Mutating a nanobody against shikimate kinase

The target was shikimate kinase from Sporomusaceae: MKNIVLIGMPGSGKSSIGAMVSEKLKTTFLDIDHYIEVKEQKKIPELFLSGEAYFRQIESNAVKELYRENSLVIATGGGIVTRPENMVLLRETGIIFYIERPLPMILASSDLTTRPLLAEDNNKIYTLHQERKHLYENYCHFRIPNHGILEKAAEQIVTIIKESQ

The starting binder was this nanobody, numbered sequentially along its chain: DVQLVESGGGLVQAGGSLRLSCAASGFTFRRYIMYWGRQAPGKGREWVSFIISKGGTTAYASSVKGRFTISRDNAKNTLYLQMNNLKPEDTALYYCAKIFYPYGGRFSLSWGQGTQVTVSS

Structure prediction before any mutation:
């Protein structure tokens, strides 16, 4: 089975939806940010203290280490799309799902204080989205709306996967 | 009822070796990424190693890389840590863990009771 790769804004529900998809498909869930934190022995905000470009290289190295796996449900960081080489590798071995959650819903229901680019000013989410929206749209194979019912989004992904087998 | 039971710890001289085991039950072991962590006296827990469900991808803390090897036997529901060239700073209570993602997307860990490793100089 190809990997199932979830992309989207911080707070879009990638990890929650990904965990549900993995339970429904009886396969393994992996969060790339957690994989990085274990390998680096540092939290994501700590890695950003050395600069965003430093973190993006670590993130790209993680993609190189993982993309040849199979049958994983992979939740990615919101910025993984900013380096084209990440998406080339992830698309080679996986199907990319863009989890799209309305920004007002992200702001109302998400804890963004741990996101380095958003922690000081949550309204930066609108600027970040404007910068990245076309990347999510261009790289994904499927767009999956998340209007708050996580089970519905997970079931749409599972249906698409089962129909493609 | 997730159960993780660690064994194989003990007292060993510096430069020696130990092999830790973690017997798992109460969940479909082969589906989960498995972890080893440790806690030295007076310190917090630190991550040591993890292994993806089929054993293809492994990762190690820099302090143990090249000396420790994580492995798993999915038929026996058992996780292993081979520890070579042990140093006094490896003295700790060693835990295996299963990661899971509860509602809301934050991960949590199910830990075993731990097995003590003591390395004498």

All structures here were computed, and every statement about binding was inferred from them rather than measured.

(1) The first variant, R31G in the binder's CDR1, was predicted to bind far more weakly than the starting design. Arg31 had formed a salt bridge with target Glu23, lain against Glu23 and Lys26, and hydrogen-bonded to the Ser22 backbone, while its own backbone bonded to Thr28. Glycine has neither that reach nor that charge, which may explain why no reliable complex emerged. The starting design remained the baseline.

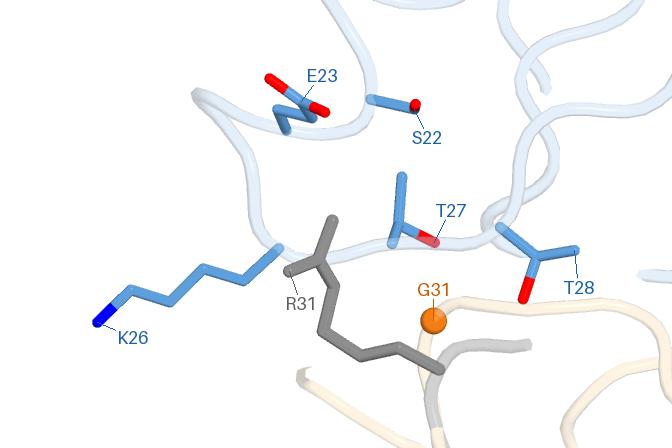
R31G is shown beside target Ser22, Glu23 and Lys26, with the old side chain gray, the new residue orange and the target's residues blue. These views use one predicted model apiece and draw its polar contacts as dashes; the text goes by what most predictions agree on, which may be fewer bonds.

(2) Pairing G55A in CDR2 with F107P in CDR3 gave a variant predicted to bind more tightly. Position 55 had no consistent partner before or after, and Pro107 rested against target His34, as the phenylalanine had. Elsewhere, binder Arg31 gained a hydrogen bond to the target's Thr27 backbone and Phe50 reached target Lys39, while the backbone of framework Trp47 lost its bond to target Gln41. Both mutations restrict backbone motion and may have steadied their loops, but neither was tested alone. Both entered the baseline.

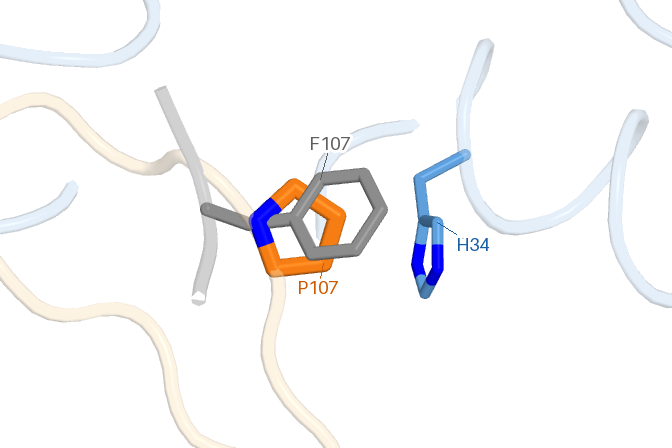
F107P is shown with target His34.

(3) R30Y, in CDR1, left predicted binding about the same. The arginine had only grazed target Thr28, and the tyrosine only grazed Lys26 and Thr28, suggesting a position on the rim of the interface. A new hydrogen bond from binder Trp47 to the target's Lys39 backbone brought no evident benefit, and Arg30 stayed.

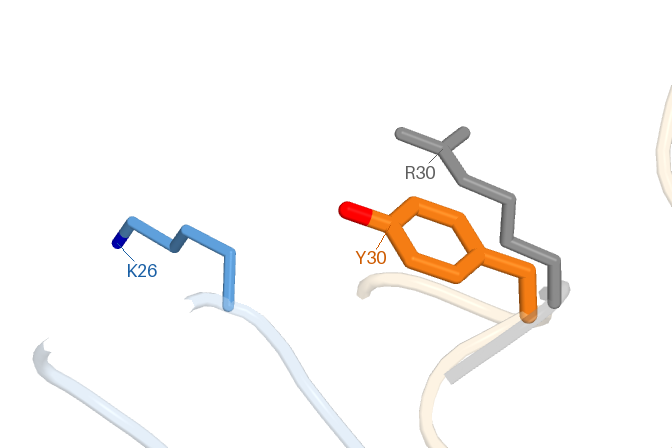
R30Y is shown near target Lys26.

(4) With R31D and P107Y together, the nanobody was predicted to bind far more weakly. Tyr107 still met target His34, but binder Asp31 kept only its backbone bond to target Thr28. The nanobody shifted, rearranging its contacts with target Gln41 and losing packing against Lys39. Placing a negative charge near target Glu23 was a plausible cause, although the tyrosine could have contributed. Neither mutation was kept.

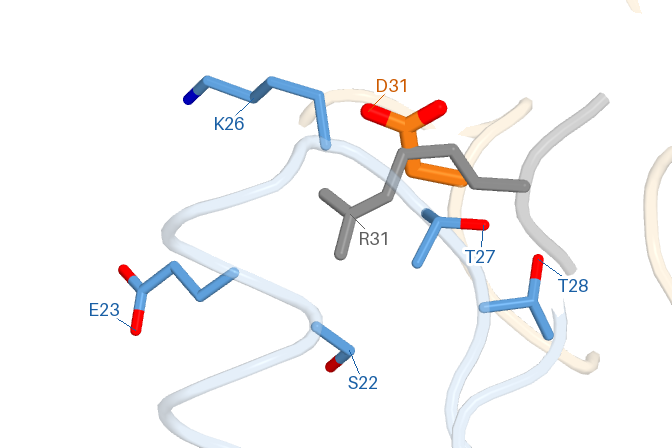
R31D is shown with target Ser22, Glu23, Lys26, Thr27 and Thr28.

(5) Two CDR3 mutations, Y101G and G105A, produced a variant expected to bind much more weakly than the baseline. Tyr101 had leaned on target Phe29, whereas Gly105 had no regular partner, and the variant could not be placed on the target with confidence. Losing the aromatic contact offered one explanation, and altered loop flexibility another. The pair was dropped.

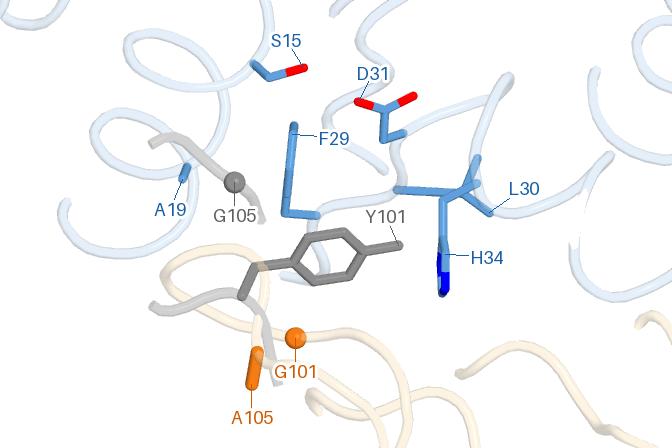
Y101G and G105A are overlaid on the baseline pose, near target residues including Ala19, Phe29 and His34.

(6) The Y35M variant, altered in CDR1, was predicted to bind about as tightly as the baseline. The binder's tyrosine had sat against target Val38, which methionine merely brushed, and binder Ile99 lost its contact with target His34. Those contacts apparently mattered little here, and the baseline stood.

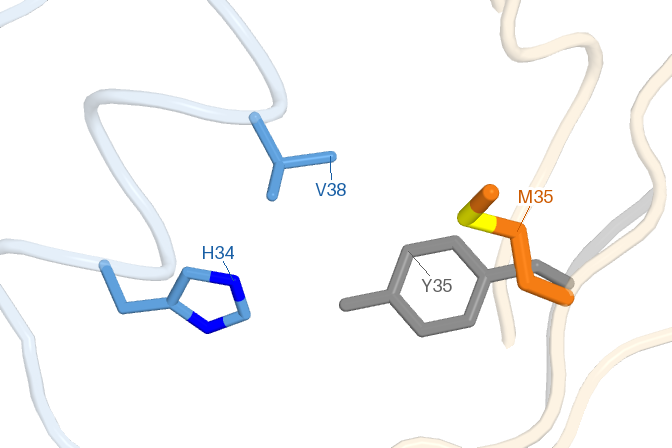
The binder's Y35M is shown with target His34 and Val38.

(7) After I99E in CDR3, the design was predicted to bind more tightly. Isoleucine had packed against target His34, while glutamate only skimmed His34 and Phe29; meanwhile, binder Ile52 gained contact with target Tyr35. A carboxylate may suit a neighbouring histidine better than a hydrocarbon does, but such light contacts did not establish the reason. Glu99 joined the baseline.

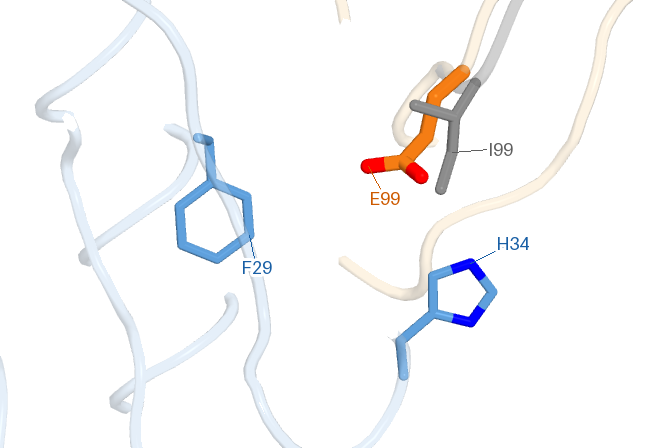
I99E is shown beside target Phe29 and His34.

(8) Y101L with P107N, both in CDR3, was predicted to bind far more weakly. Tyr101 had touched target Phe29 and Pro107 had touched His34, and without them no dependable binding arrangement appeared. Leucine may have been a poor substitute for a flat aromatic ring, or asparagine may have loosened a loop that proline constrained. Both mutations were discarded.

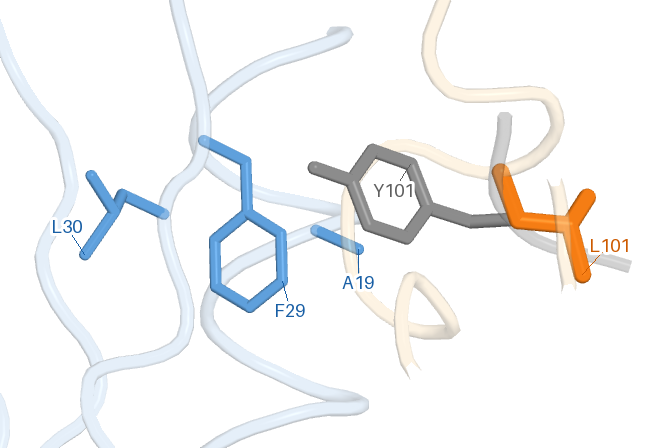
Y101L is shown with target Ala19, Phe29 and Leu30.

(9) Replacing two adjacent CDR1 arginines, through R30A and R31Y, gave a design computed to bind much more weakly. Ala30 grazed target Thr28 as before. Tyr31 lay against target Lys26 and Thr27 but made none of the arginine's hydrogen bonds and no salt bridge. CDR3 gained packing on target Asp31, His34 and Leu150, while CDR2 lost some on Tyr35 and Lys39. Bulk alone seemed insufficient at position 31, although the two mutations were not separated. The baseline was unchanged.

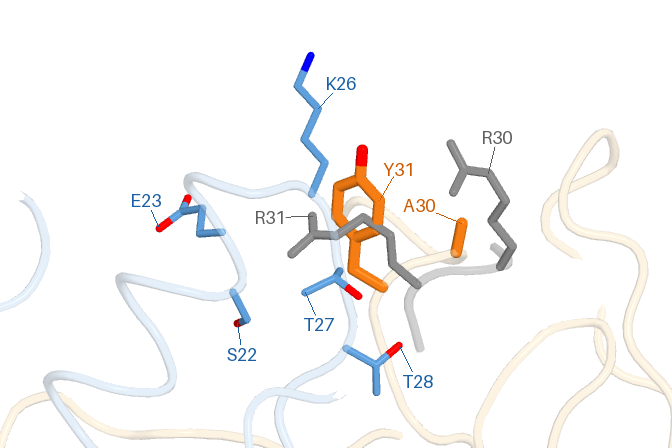
R30A and R31Y are shown near target Glu23, Lys26, Thr27 and Thr28.

(10) A variant carrying I33V in CDR1 and Y101P in CDR3 was predicted to bind far more weakly. Ile33 had nestled against target Thr28 and Leu30, which the shorter valine scarcely reached, and Pro101 gave up the contact with target Phe29. Either loss of packing could have been responsible. A new salt bridge between binder Arg106 and target Glu37 evidently did not compensate, and the variant was set aside.

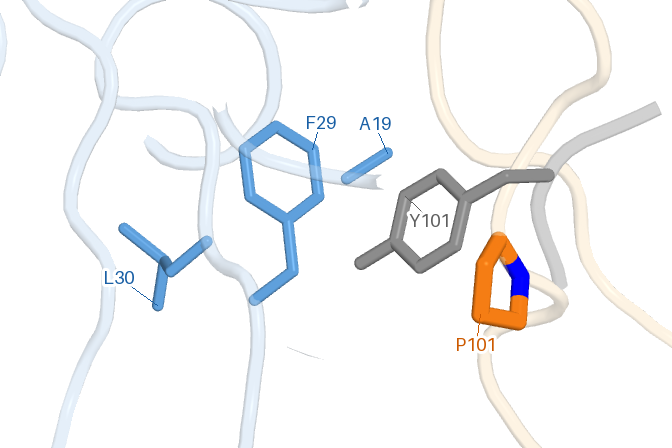
Y101P is shown beside target Ala19, Phe29 and Leu30.

(11) With Y103L alone, in CDR3, the nanobody was predicted to bind more weakly. Neither residue held a consistent contact with the target in this comparison, so the contacts did not explain the result. Tyr103 was retained.

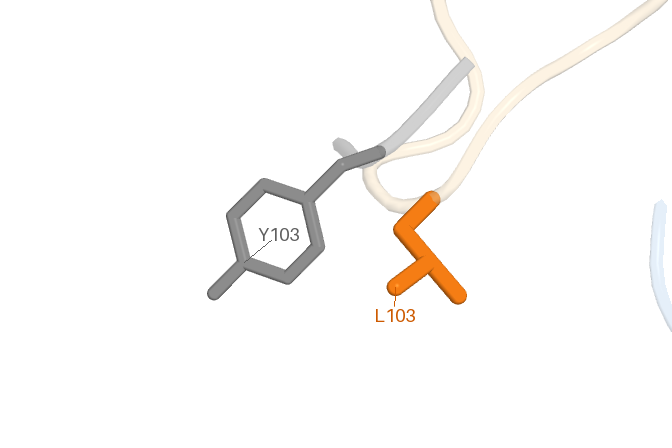
Y103L is shown with no target residue near enough to draw.

(12) R31D by itself yielded a variant predicted to bind far more weakly. Arg31 had supplied the salt bridge to target Glu23 and hydrogen bonds to the Ser22 and Thr27 backbones; with aspartate, no trustworthy complex was found. This mutation was therefore damaging without P107Y, probably because a short acid could not replace those bonds and would repel Glu23. Arg31 stayed.

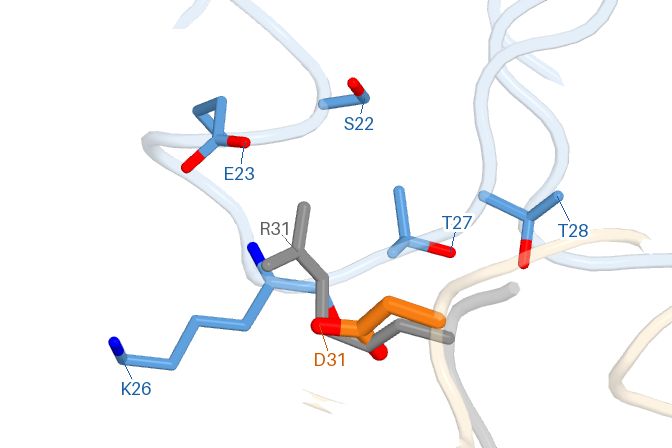
R31D is shown among target Ser22, Glu23, Lys26, Thr27 and Thr28.

(13) Combining I52V in CDR2 with S108G in CDR3 gave a design expected to bind more weakly. Ile52 had touched target Leu30, Tyr35, Glu69 and Leu72, whereas valine kept only the leucines. Position 108 had no lasting contact in either form, while binder Glu99 and Tyr103 gained packing on target His34 and Leu150, respectively. This comparison could not distinguish reduced CDR2 packing from a looser CDR3, and the pair was not adopted.

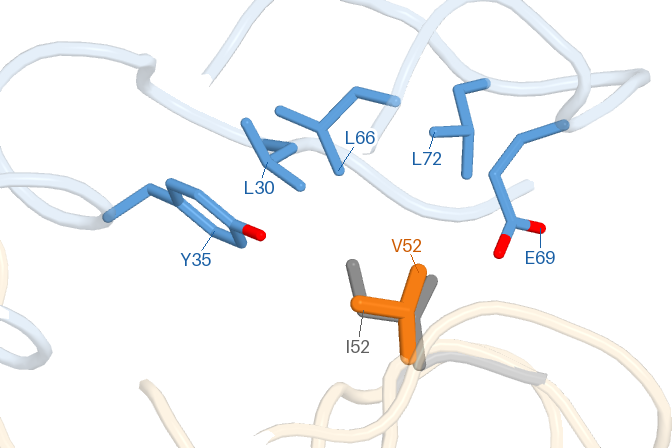
I52V is shown with target Leu30, Tyr35, Leu66, Glu69 and Leu72.

(14) When I52V was made alone, the variant was predicted to bind more tightly. Valine held on to target Leu30, Glu69 and Leu72 and lost Tyr35. The smaller side chain may have fitted this largely hydrophobic patch more comfortably, though no new contact accounted for the gain. The result pointed to S108G as the liability in the previous variant, at least alongside valine. Val52 entered the baseline.

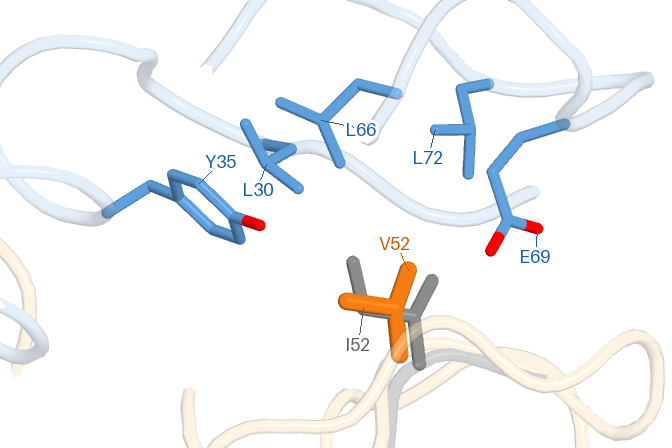
I52V is shown amid target Leu30, Tyr35, Leu66, Glu69 and Leu72.

(15) F100W and S108H, both in CDR3, gave a variant predicted to bind more tightly. Neither position engaged the target consistently before or after. The larger side chains might have influenced the loop's shape, but direct contacts offered no explanation, and neither mutation could be credited alone. Both were kept.

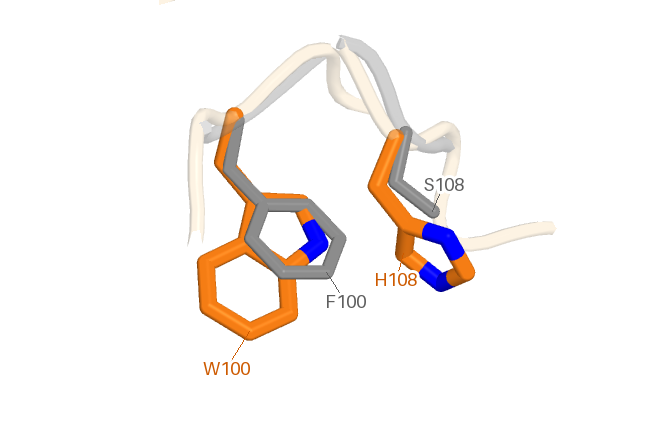
F100W and S108H are shown with no target residue close enough to include.

The best design thus carried I52V, G55A, I99E, F100W, F107P and S108H. Its interface was modelled with confidence, and it was predicted to bind far more tightly than the starting nanobody.

Its sequence was: DVQLVESGGGLVQAGGSLRLSCAASGFTFRRYIMYWGRQAPGKGREWVSFIVSKAGTTAYASSVKGRFTISRDNAKNTLYLQMNNLKPEDTALYYCAKEWYPYGGRPHLSWGQGTQVTVSS

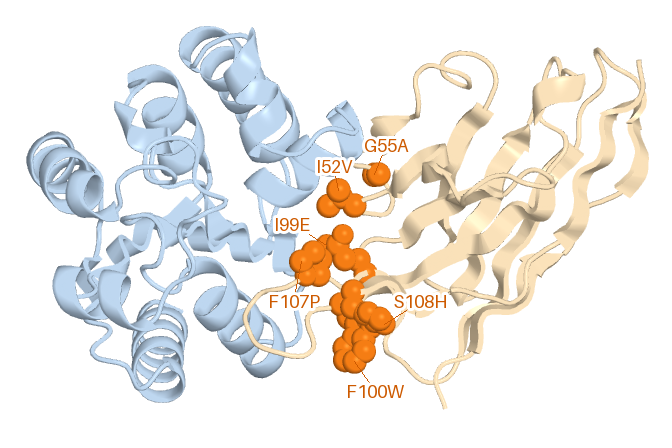
The whole final complex is shown with the target pale blue, the binder pale orange and the side chains that differ from the start as orange spheres.

What, then, did this target want from a binder? Most clearly, the predictions favored arginine at position 31, a long, positive side chain that reached target Glu23 and the nearby backbone. They also favored keeping aromatic Tyr101 against target Ala19 and Phe29, and hydrophobic Ile33 against Thr28 and Leu30, although both were changed only in paired mutations.

In CDR2, the predictions preferred compact, hydrophobic Val52 beside target Leu30 and Leu72. Binder Trp47 and Phe50 provided aromatic packing around target Val38 and Lys39, and Ser53 and Thr57 hydrogen-bonded to target Glu69, but these were never varied. In CDR3, the favored residues included Glu99, which hydrogen-bonded to target His34 in the final model, and Pro107, which arrived with Ala55 and lay against the same histidine.

The predictions argued against glycine or an acid at position 31, against the variants that put tyrosine there or removed the ring at 101, and against leucine at 103 or glycine at 108. Those last two suggested that a loop residue could matter even without a steady hold on the target.